Biochemist: The target is retinol dehydrogenase 13, with this sequence: MRCPYWKTQDGFEMQFGVNHLGHFLLTNLLLDMLERSQPSRIINVSSLAHTRGKIRFDDLQSEQEYSPGPAYAQSKLANVLFTRELSKRLDDTDVLVTAVHPGLVKTELARHTSFAKSKIASLTLAPIAWVFFKSVRQGAQTAVHCAVADDIESGLYYSDCKAKEPAEQGKDDRAAKQLWEVSADLVDLEKTI

The starting minibinder is: SNKLSKAELATSLSSILTIASAAFEESGGDKEYLKDLEKAIKKLKKNGGDEEAFLEVIDILFN

Here is the predicted structure of the unmutated complex.
Amino acid sequence: MRCPYWKTQDGFEMQFGVNHLGHFLLTNLLLDMLERSQPSRIINVSSLAHTRGKIRFDDLQSEQEYSPGPAYAQSKLANVLFTRELSKRLDDTDVLVTAVHPGLVKTELARHTSFAKSKIASLTLAPIAWVFFKSVRQGAQTAVHCAVADDIESGLYYSDCKAKEPAEQGKDDRAAKQLWEVSADLVDLEKTI
Amino acid sequence: SNKLSKAELATSLSSILTIASAAFEESGGDKEYLKDLEKAIKKLKKNGGDEEAFLEVIDILFN
């Protein structure tokens, strides 16, 4: 049965739980096929926002208290921790796992001459243009690099097509293992790798 | 039906996961979407990765 309260409270409370747990479940459902089709790669989309994240093991889905910024940051930190733990669990395979921060790339609409030529329009319309015409190419360069480059190291966080240190809490291997175990229990996975 | 080669399957599965990561952020936590996706993934696994099952998963991710 679906949890009906997620529709009546706010999207961010259930959004973290579904987005992280949804991705966790999907990845685990595909793992045996990914291992059988190795060499293969798993590219997890994170964000610079992970640097502000904290894993609240006592209230992962914000049932006691919800704040949209912290909930988003927690989900992106979860992506970094998931990458580390999954990579360790796949260490004996040729399945590479990376986390990617999609870079911010100006849209071609924002570079049009009339838009770029007006100082006032640039200050007022640029945020609107970002909302309506998100760059389809955002994050693509780093994600493509992680998908095809010969020098990719599994378990790492990538930004601007280079390995980059995540926040300190993104290196917490005990939290990464604990998050994996809690996530598997929450999505009713009987067995994980 | 057309079976994907091992290399095509690896690329396709990687693409599904990358796209799904971005799509979950956009969905706002729609559990019906996740349920439909889970069913399609299980069908893909059952069919051994044929092209039709793969395209069904892609259709869910973009619709």

Structural biologist: All structures and changes in binding here come from computation, not measurement.

Biochemist: Is the first substitution, p.Glu38Val, good or bad for binding?

Structural biologist: Good, by prediction, and it becomes the running best. In the binder's second helix, glutamate and valine both rest against target Leu29, and a nonpolar side chain plausibly suits that leucine better. Binder Lys42 also gains a hydrogen bond to the backbone of target Thr192, though some packing on target Leu26 and Leu30 is lost.

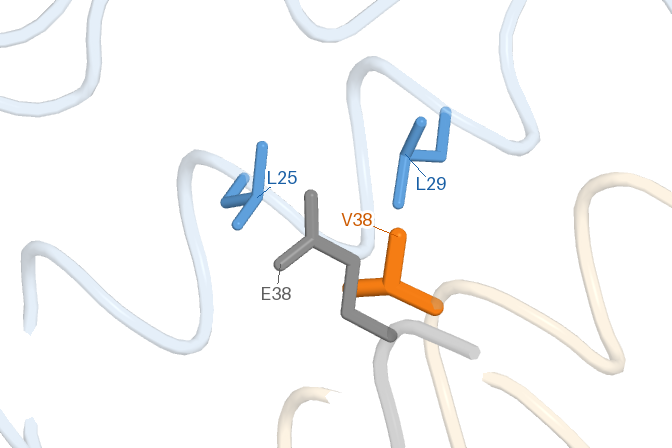
Binder p.Glu38Val beside target Leu25 and Leu29, with the old side chain gray, the new one orange and target residues blue. Dashes in these pictures mark polar contacts in a single prediction; a bond that most other predictions lack is treated as absent in the text.

Biochemist: Do p.Ile19Gln and p.Lys45Arg together tighten or loosen the modelled complex?

Structural biologist: They tighten it, and both carry forward. In the first helix, Ile19 has no steady partner, whereas glutamine touches target Ile128 and hydrogen-bonds to its backbone. In the second, Arg45 keeps lysine's bond to the backbone of target Leu29 but drops the salt bridge to target Asp32. Neither substitution can take the credit alone.

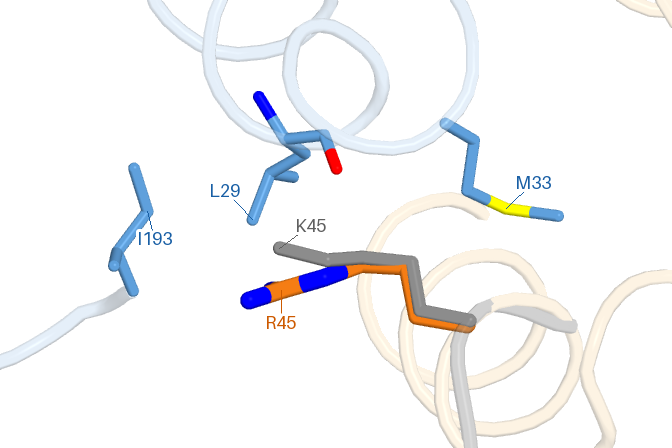
Binder p.Lys45Arg near target Leu29, Met33 and Ile193, with the old binder overlaid on the new pose.

Biochemist: Is a variant with p.Ala10Ile and p.Glu26Arg worth synthesizing for tighter binding?

Structural biologist: No, it is predicted to bind far worse. Binder Ala10 sits against target Ser37 and Ser40, while binder Glu26 has no steady contact. Isoleucine may crowd alanine's spot, but the variant cannot be placed reliably, so the cause is uncertain.

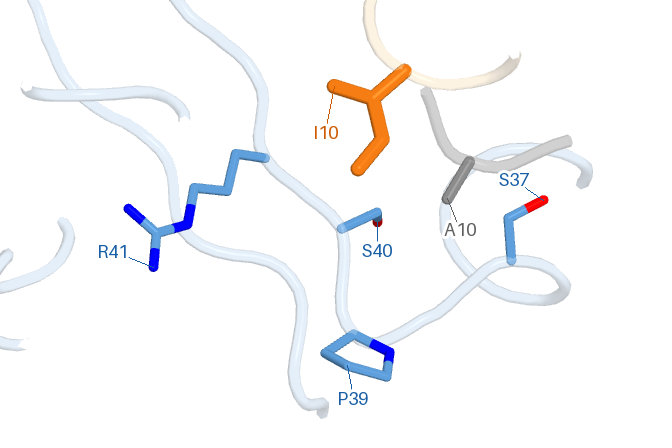
Binder p.Ala10Ile near target Ser37, Pro39, Ser40 and Arg41.

Biochemist: Is p.Gln19Asp likely to hurt the interaction?

Structural biologist: Yes, the predicted loss is large. Aspartate gives up glutamine's contacts with target Ile128, the binder shifts, and its Phe62 leaves target Val131. Being shorter, charged and unable to donate a hydrogen bond probably makes this side chain a poor replacement.

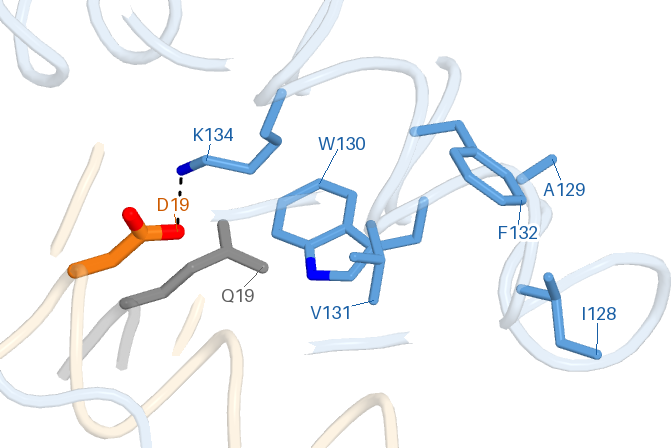
Binder p.Gln19Asp near target Ile128, Val131 and Phe132.

Biochemist: Does p.Lys6Trp make this a weaker binder?

Structural biologist: Yes, far weaker in the prediction. Early in the first helix, Lys6 lies against target Ser37 and hydrogen-bonds to the backbone of target Gln38. A rigid ring may be unable to copy that, though no trustworthy arrangement emerges to inspect.

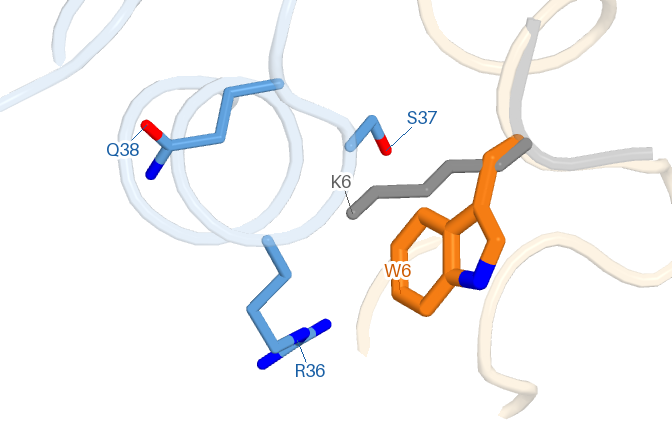
Binder p.Lys6Trp beside target Arg36, Ser37 and Gln38.

Biochemist: Good or bad for binding: p.Thr11Met with p.Ser21Gln?

Structural biologist: Neither; predicted binding is about the same, so the running best stands. In the first helix, Thr11 contacts target Phe115, while methionine only grazes target Pro127. Gln21 trades serine's hydrogen bond to target His23 for bonds to the target backbone at Ile43 and Val45. The binder moves, and gains and losses elsewhere may cancel.

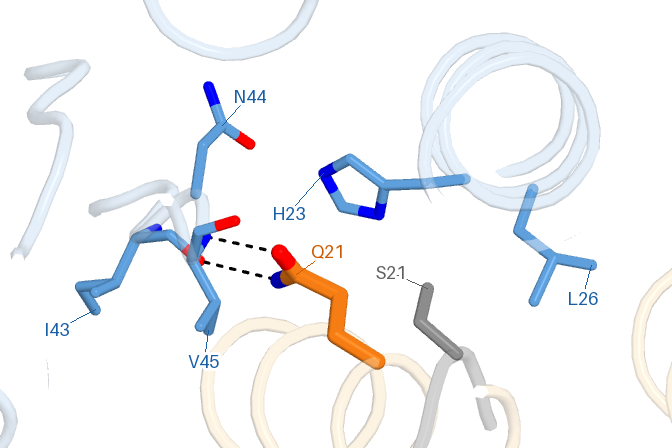
Binder p.Ser21Gln among target His23, Ile43, Asn44 and Val45.

Biochemist: In the model, does p.Lys6Tyr tighten or loosen the complex?

Structural biologist: It loosens the modelled complex greatly. Tyrosine still touches target Ser37 but lacks lysine's bond to the backbone of target Gln38. With both aromatics faring badly, I infer that lysine's flexible reach to that backbone matters.

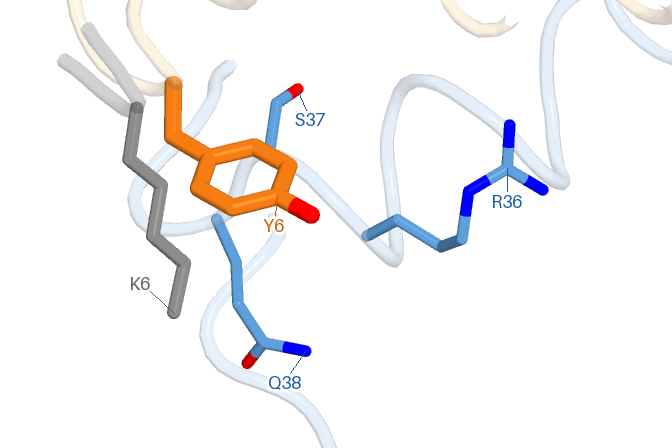
Binder p.Lys6Tyr beside target Arg36, Ser37 and Gln38.

Biochemist: Would p.Leu34Ile plus p.Phe62Trp be worth making?

Structural biologist: No, expect weaker binding. Binder Leu34, in the second helix, contacts target Trp6 and Leu26, and binder Phe62, in the third, meets target Val131. The binder shifts, and neither replacement holds a steady contact. Both remain hydrophobic, so shape may matter at either site or both.

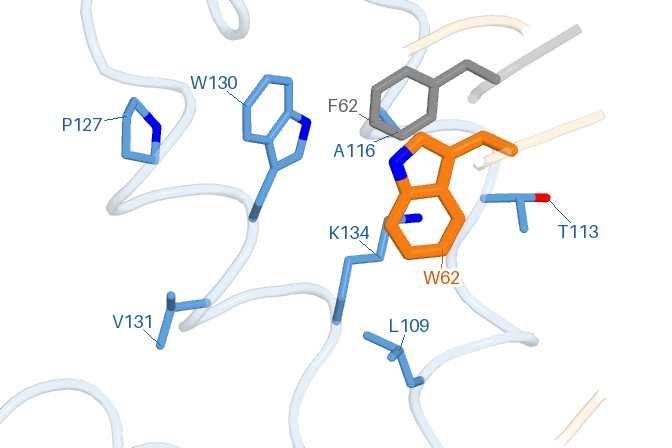
Binder p.Phe62Trp near target Leu109, Trp130 and Val131.

Biochemist: Is p.Lys31Pro likely to harm binding?

Structural biologist: No, it is predicted to help, and it joins the running best. Lys31, in the binder's second helix, touches target Trp6 and Lys7, putting two positive charges close together. Proline makes no steady contact in this round, so relief of that repulsion is a plausible reason. Binder Thr18 also gains a hydrogen bond to the backbone of target Ile43.

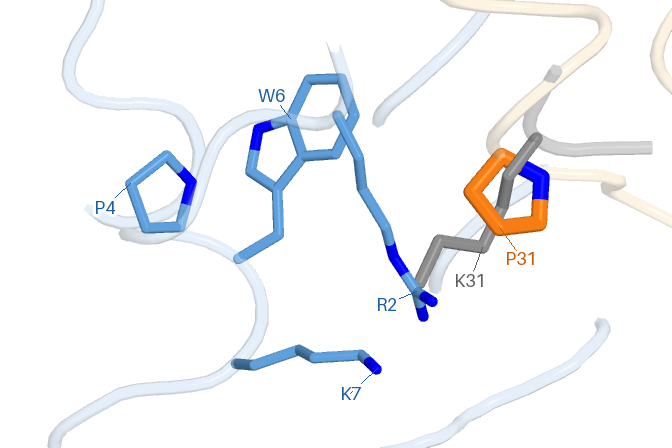
Binder p.Lys31Pro near target Arg2, Pro4, Trp6 and Lys7.

Biochemist: Does p.Phe24Ser weaken the binder's hold?

Structural biologist: Yes, computed binding is much weaker. From the first helix, Phe24 covers target Val18 and Gly22; small, polar serine holds neither. The binder repositions and loses Thr18's new bond, suggesting that position 24 needs some nonpolar bulk.

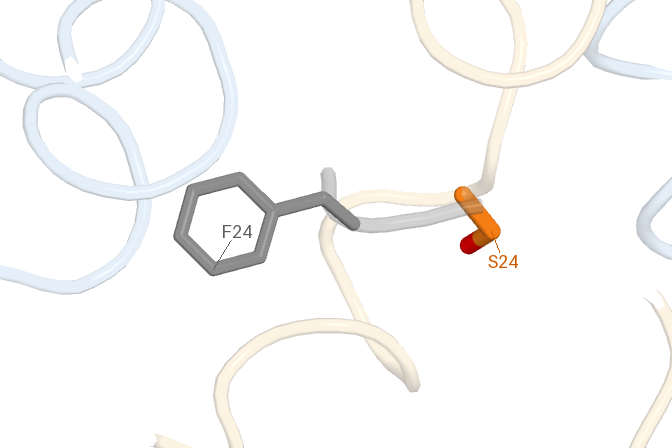
Binder p.Phe24Ser, with the old binder overlaid on the new pose and no target residue near enough to draw.

Biochemist: Are p.Thr18Trp and p.Lys42Val good or bad together?

Structural biologist: Bad, by a large predicted margin. Tryptophan reaches target Ser135 and Ala143 but forfeits threonine's bond to target Ile43. Valine only brushes target Leu29 and loses lysine's bond to target Thr192. The binder shifts, and either lost backbone bond, or tryptophan's bulk, could be responsible.

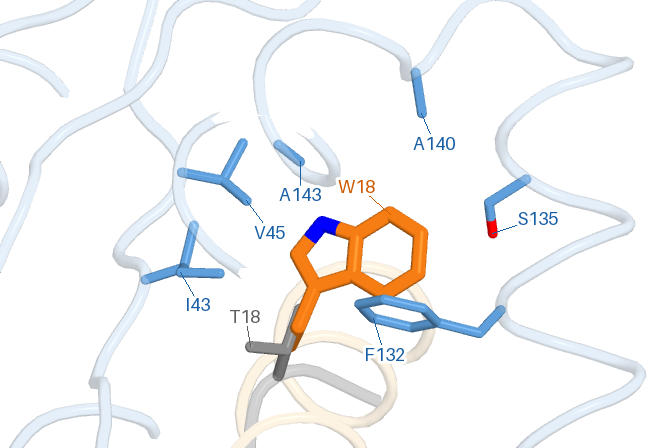
Binder p.Thr18Trp among target Ile43, Phe132, Ser135 and Ala143.

Biochemist: Does p.Glu25Ser tighten or loosen the complex?

Structural biologist: It loosens the modelled complex. Glu25, in the first helix, lies against target Asn19 and forms a salt bridge with target Lys76. Serine offers that lysine only a hydrogen bond, and the binder moves. Glutamate's combination of charge and length probably suits this site.

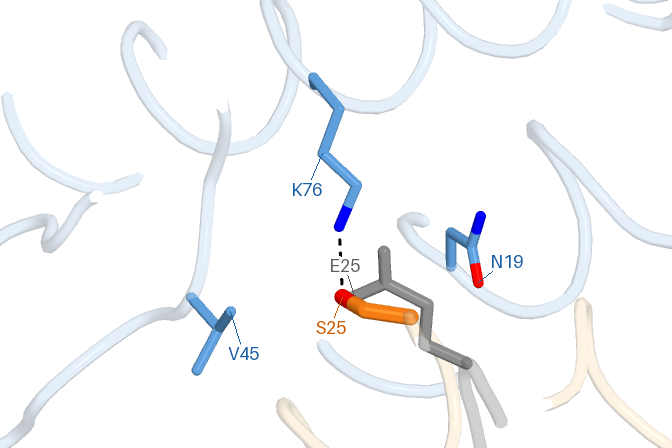
Binder p.Glu25Ser near target Asn19, Val45 and Lys76, with the old binder overlaid on the new pose.

Biochemist: Is p.Leu4Met with p.Glu25Asp worth synthesizing?

Structural biologist: No, it is expected to bind worse. Aspartate keeps the salt bridge to target Lys76 but exchanges target Asn19 for Tyr72 as the binder shifts. In a binder loop, methionine loses Leu4's contact with target Ile120. Charge alone may not suffice at position 25, though the paired substitution clouds that reading.

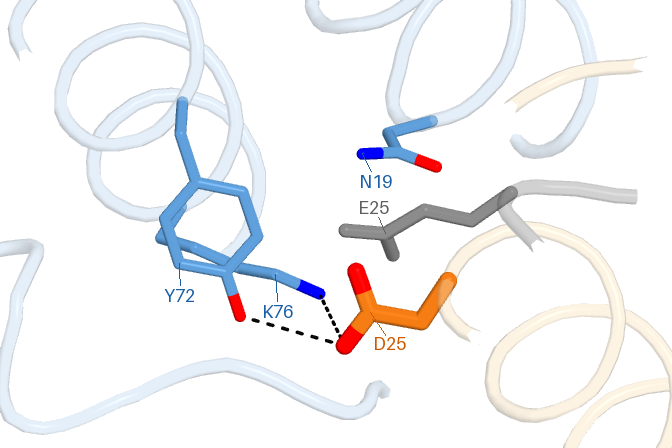
Binder p.Glu25Asp beside target Asn19, Tyr72 and Lys76.

Biochemist: Would p.Ser21Gln with p.Phe24Leu hurt the interaction?

Structural biologist: No, predicted binding improves, and the pair enters the running best. Gln21 replaces serine's hydrogen bond to target His23 with bonds to target Asn79 and the backbone of Val45. Leu24 keeps phenylalanine's contact with target Val18, though not Gly22. The binder resettles, its Leu13 meeting target Leu30 and its Ile41 meeting target Leu26. Gln21 brings no gain alongside Met11, so its value may depend on context; neither substitution is tested alone.

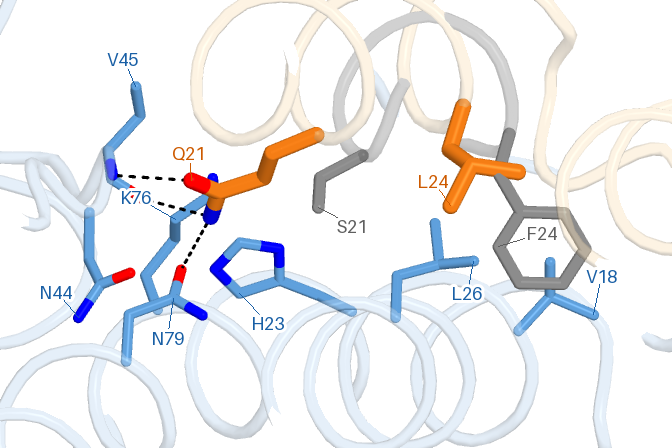
Binder p.Ser21Gln and p.Phe24Leu among target Val18, His23, Val45 and Asn79.

Biochemist: Does p.Phe62Leu make a weaker binder?

Structural biologist: Not weaker, just about equivalent in the prediction, so Phe62 stays. Leucine loses the ring's current contact with target Ala110, while binder Ser15 and Thr18 pick up target Ile128 and Phe132 respectively, perhaps compensating.

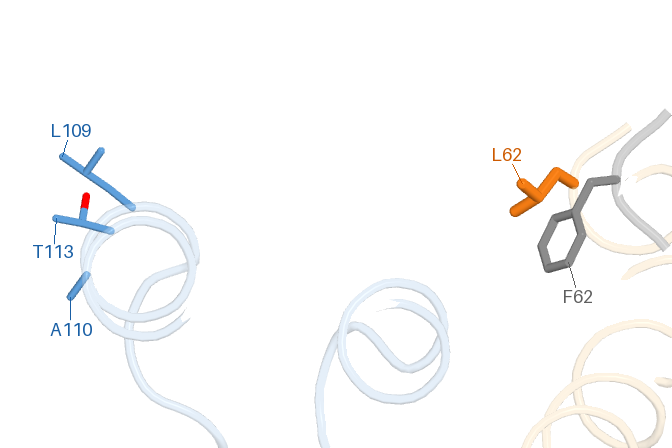
Binder p.Phe62Leu near target Leu109, Ala110 and Thr113.

Biochemist: Good or bad for binding: p.Arg45Leu?

Structural biologist: Bad, with a large predicted loss. Leucine nestles against target Leu29, Leu30 and Met33, but cannot make the hydrogen bond to Leu29's backbone that lysine and arginine both provide. The binder shifts, and its Gln21 loses target Asn79. That backbone bond may help keep the helices in place.

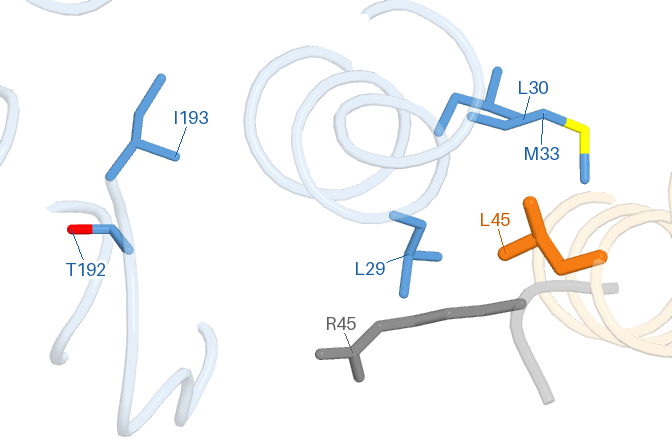
Binder p.Arg45Leu among target Leu29, Leu30, Met33 and Ile193.

Biochemist: Do p.Ala7Pro and p.Asp30Ser tighten or loosen the complex?

Structural biologist: Neither; modelled binding is essentially unchanged, and they are not kept. Binder position 7 has no steady partner before or after, and serine removes only the loop aspartate's glancing contact with target Met14 and Val18.

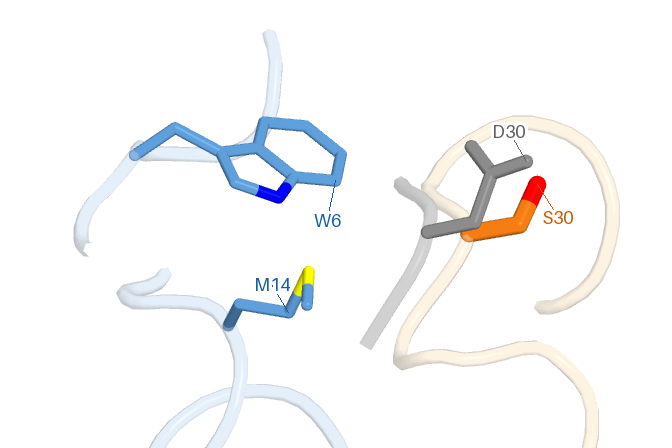
Binder p.Asp30Ser near target Trp6 and Met14.

Biochemist: Is p.Thr11Met with p.Asp36Arg worth making for tighter binding?

Structural biologist: Probably not; predicted binding looks unchanged. In the current arrangement, neither helical position engages the target steadily with its old or new side chain, which may explain why.

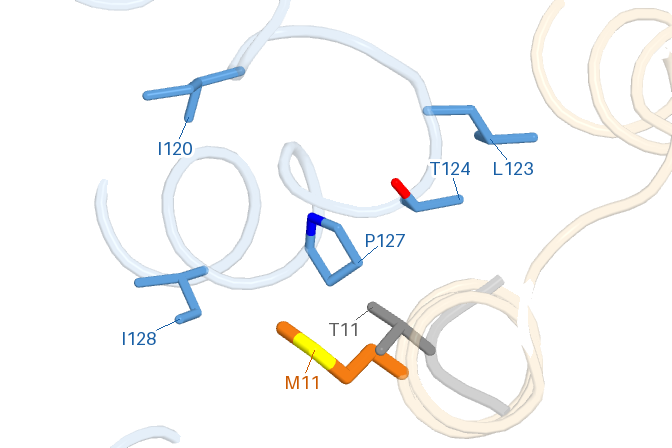
Binder p.Thr11Met near target Ile120, Pro127 and Ile128.

Biochemist: Which design is best overall?

Structural biologist: The one carrying p.Ile19Gln, p.Ser21Gln, p.Phe24Leu, p.Lys31Pro, p.Glu38Val and p.Lys45Arg. It has a confidently modelled interface and is predicted to bind far better than the start: SNKLSKAELATSLSSILTQAQAALEESGGDPEYLKDLVKAIKKLRKNGGDEEAFLEVIDILFN

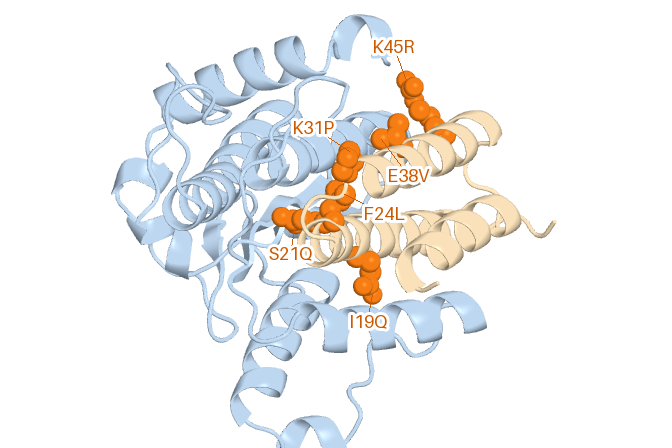
The whole final complex, with the target pale blue, the binder pale orange and side chains that differ from the start as orange spheres.

Biochemist: What does this target want from a binder?

Structural biologist: The predictions favor a nonpolar face, made of binder Leu9, Leu13, Leu17, Leu34, Leu37, Val38 and Ile41, against the target helix bearing Leu26, Leu29, Leu30 and Met33. Binder position 24 adds nonpolar bulk against target Val18.

Around that face, they favor side chains that hydrogen-bond to the target's backbone, as binder Lys6, Ser14, Thr18, Gln21 and Arg45 do. They also favor glutamate at binder position 25 for target Lys76, glutamine over aspartate at 19, and proline over lysine at 31. Those last two end up against target Leu109 and Met14 respectively.

They disfavor aromatics at binder position 6, serine at 24 or 25, and leucine at 45. Extra bulk at 10 or 18 also looks risky, though that evidence comes only from paired substitutions.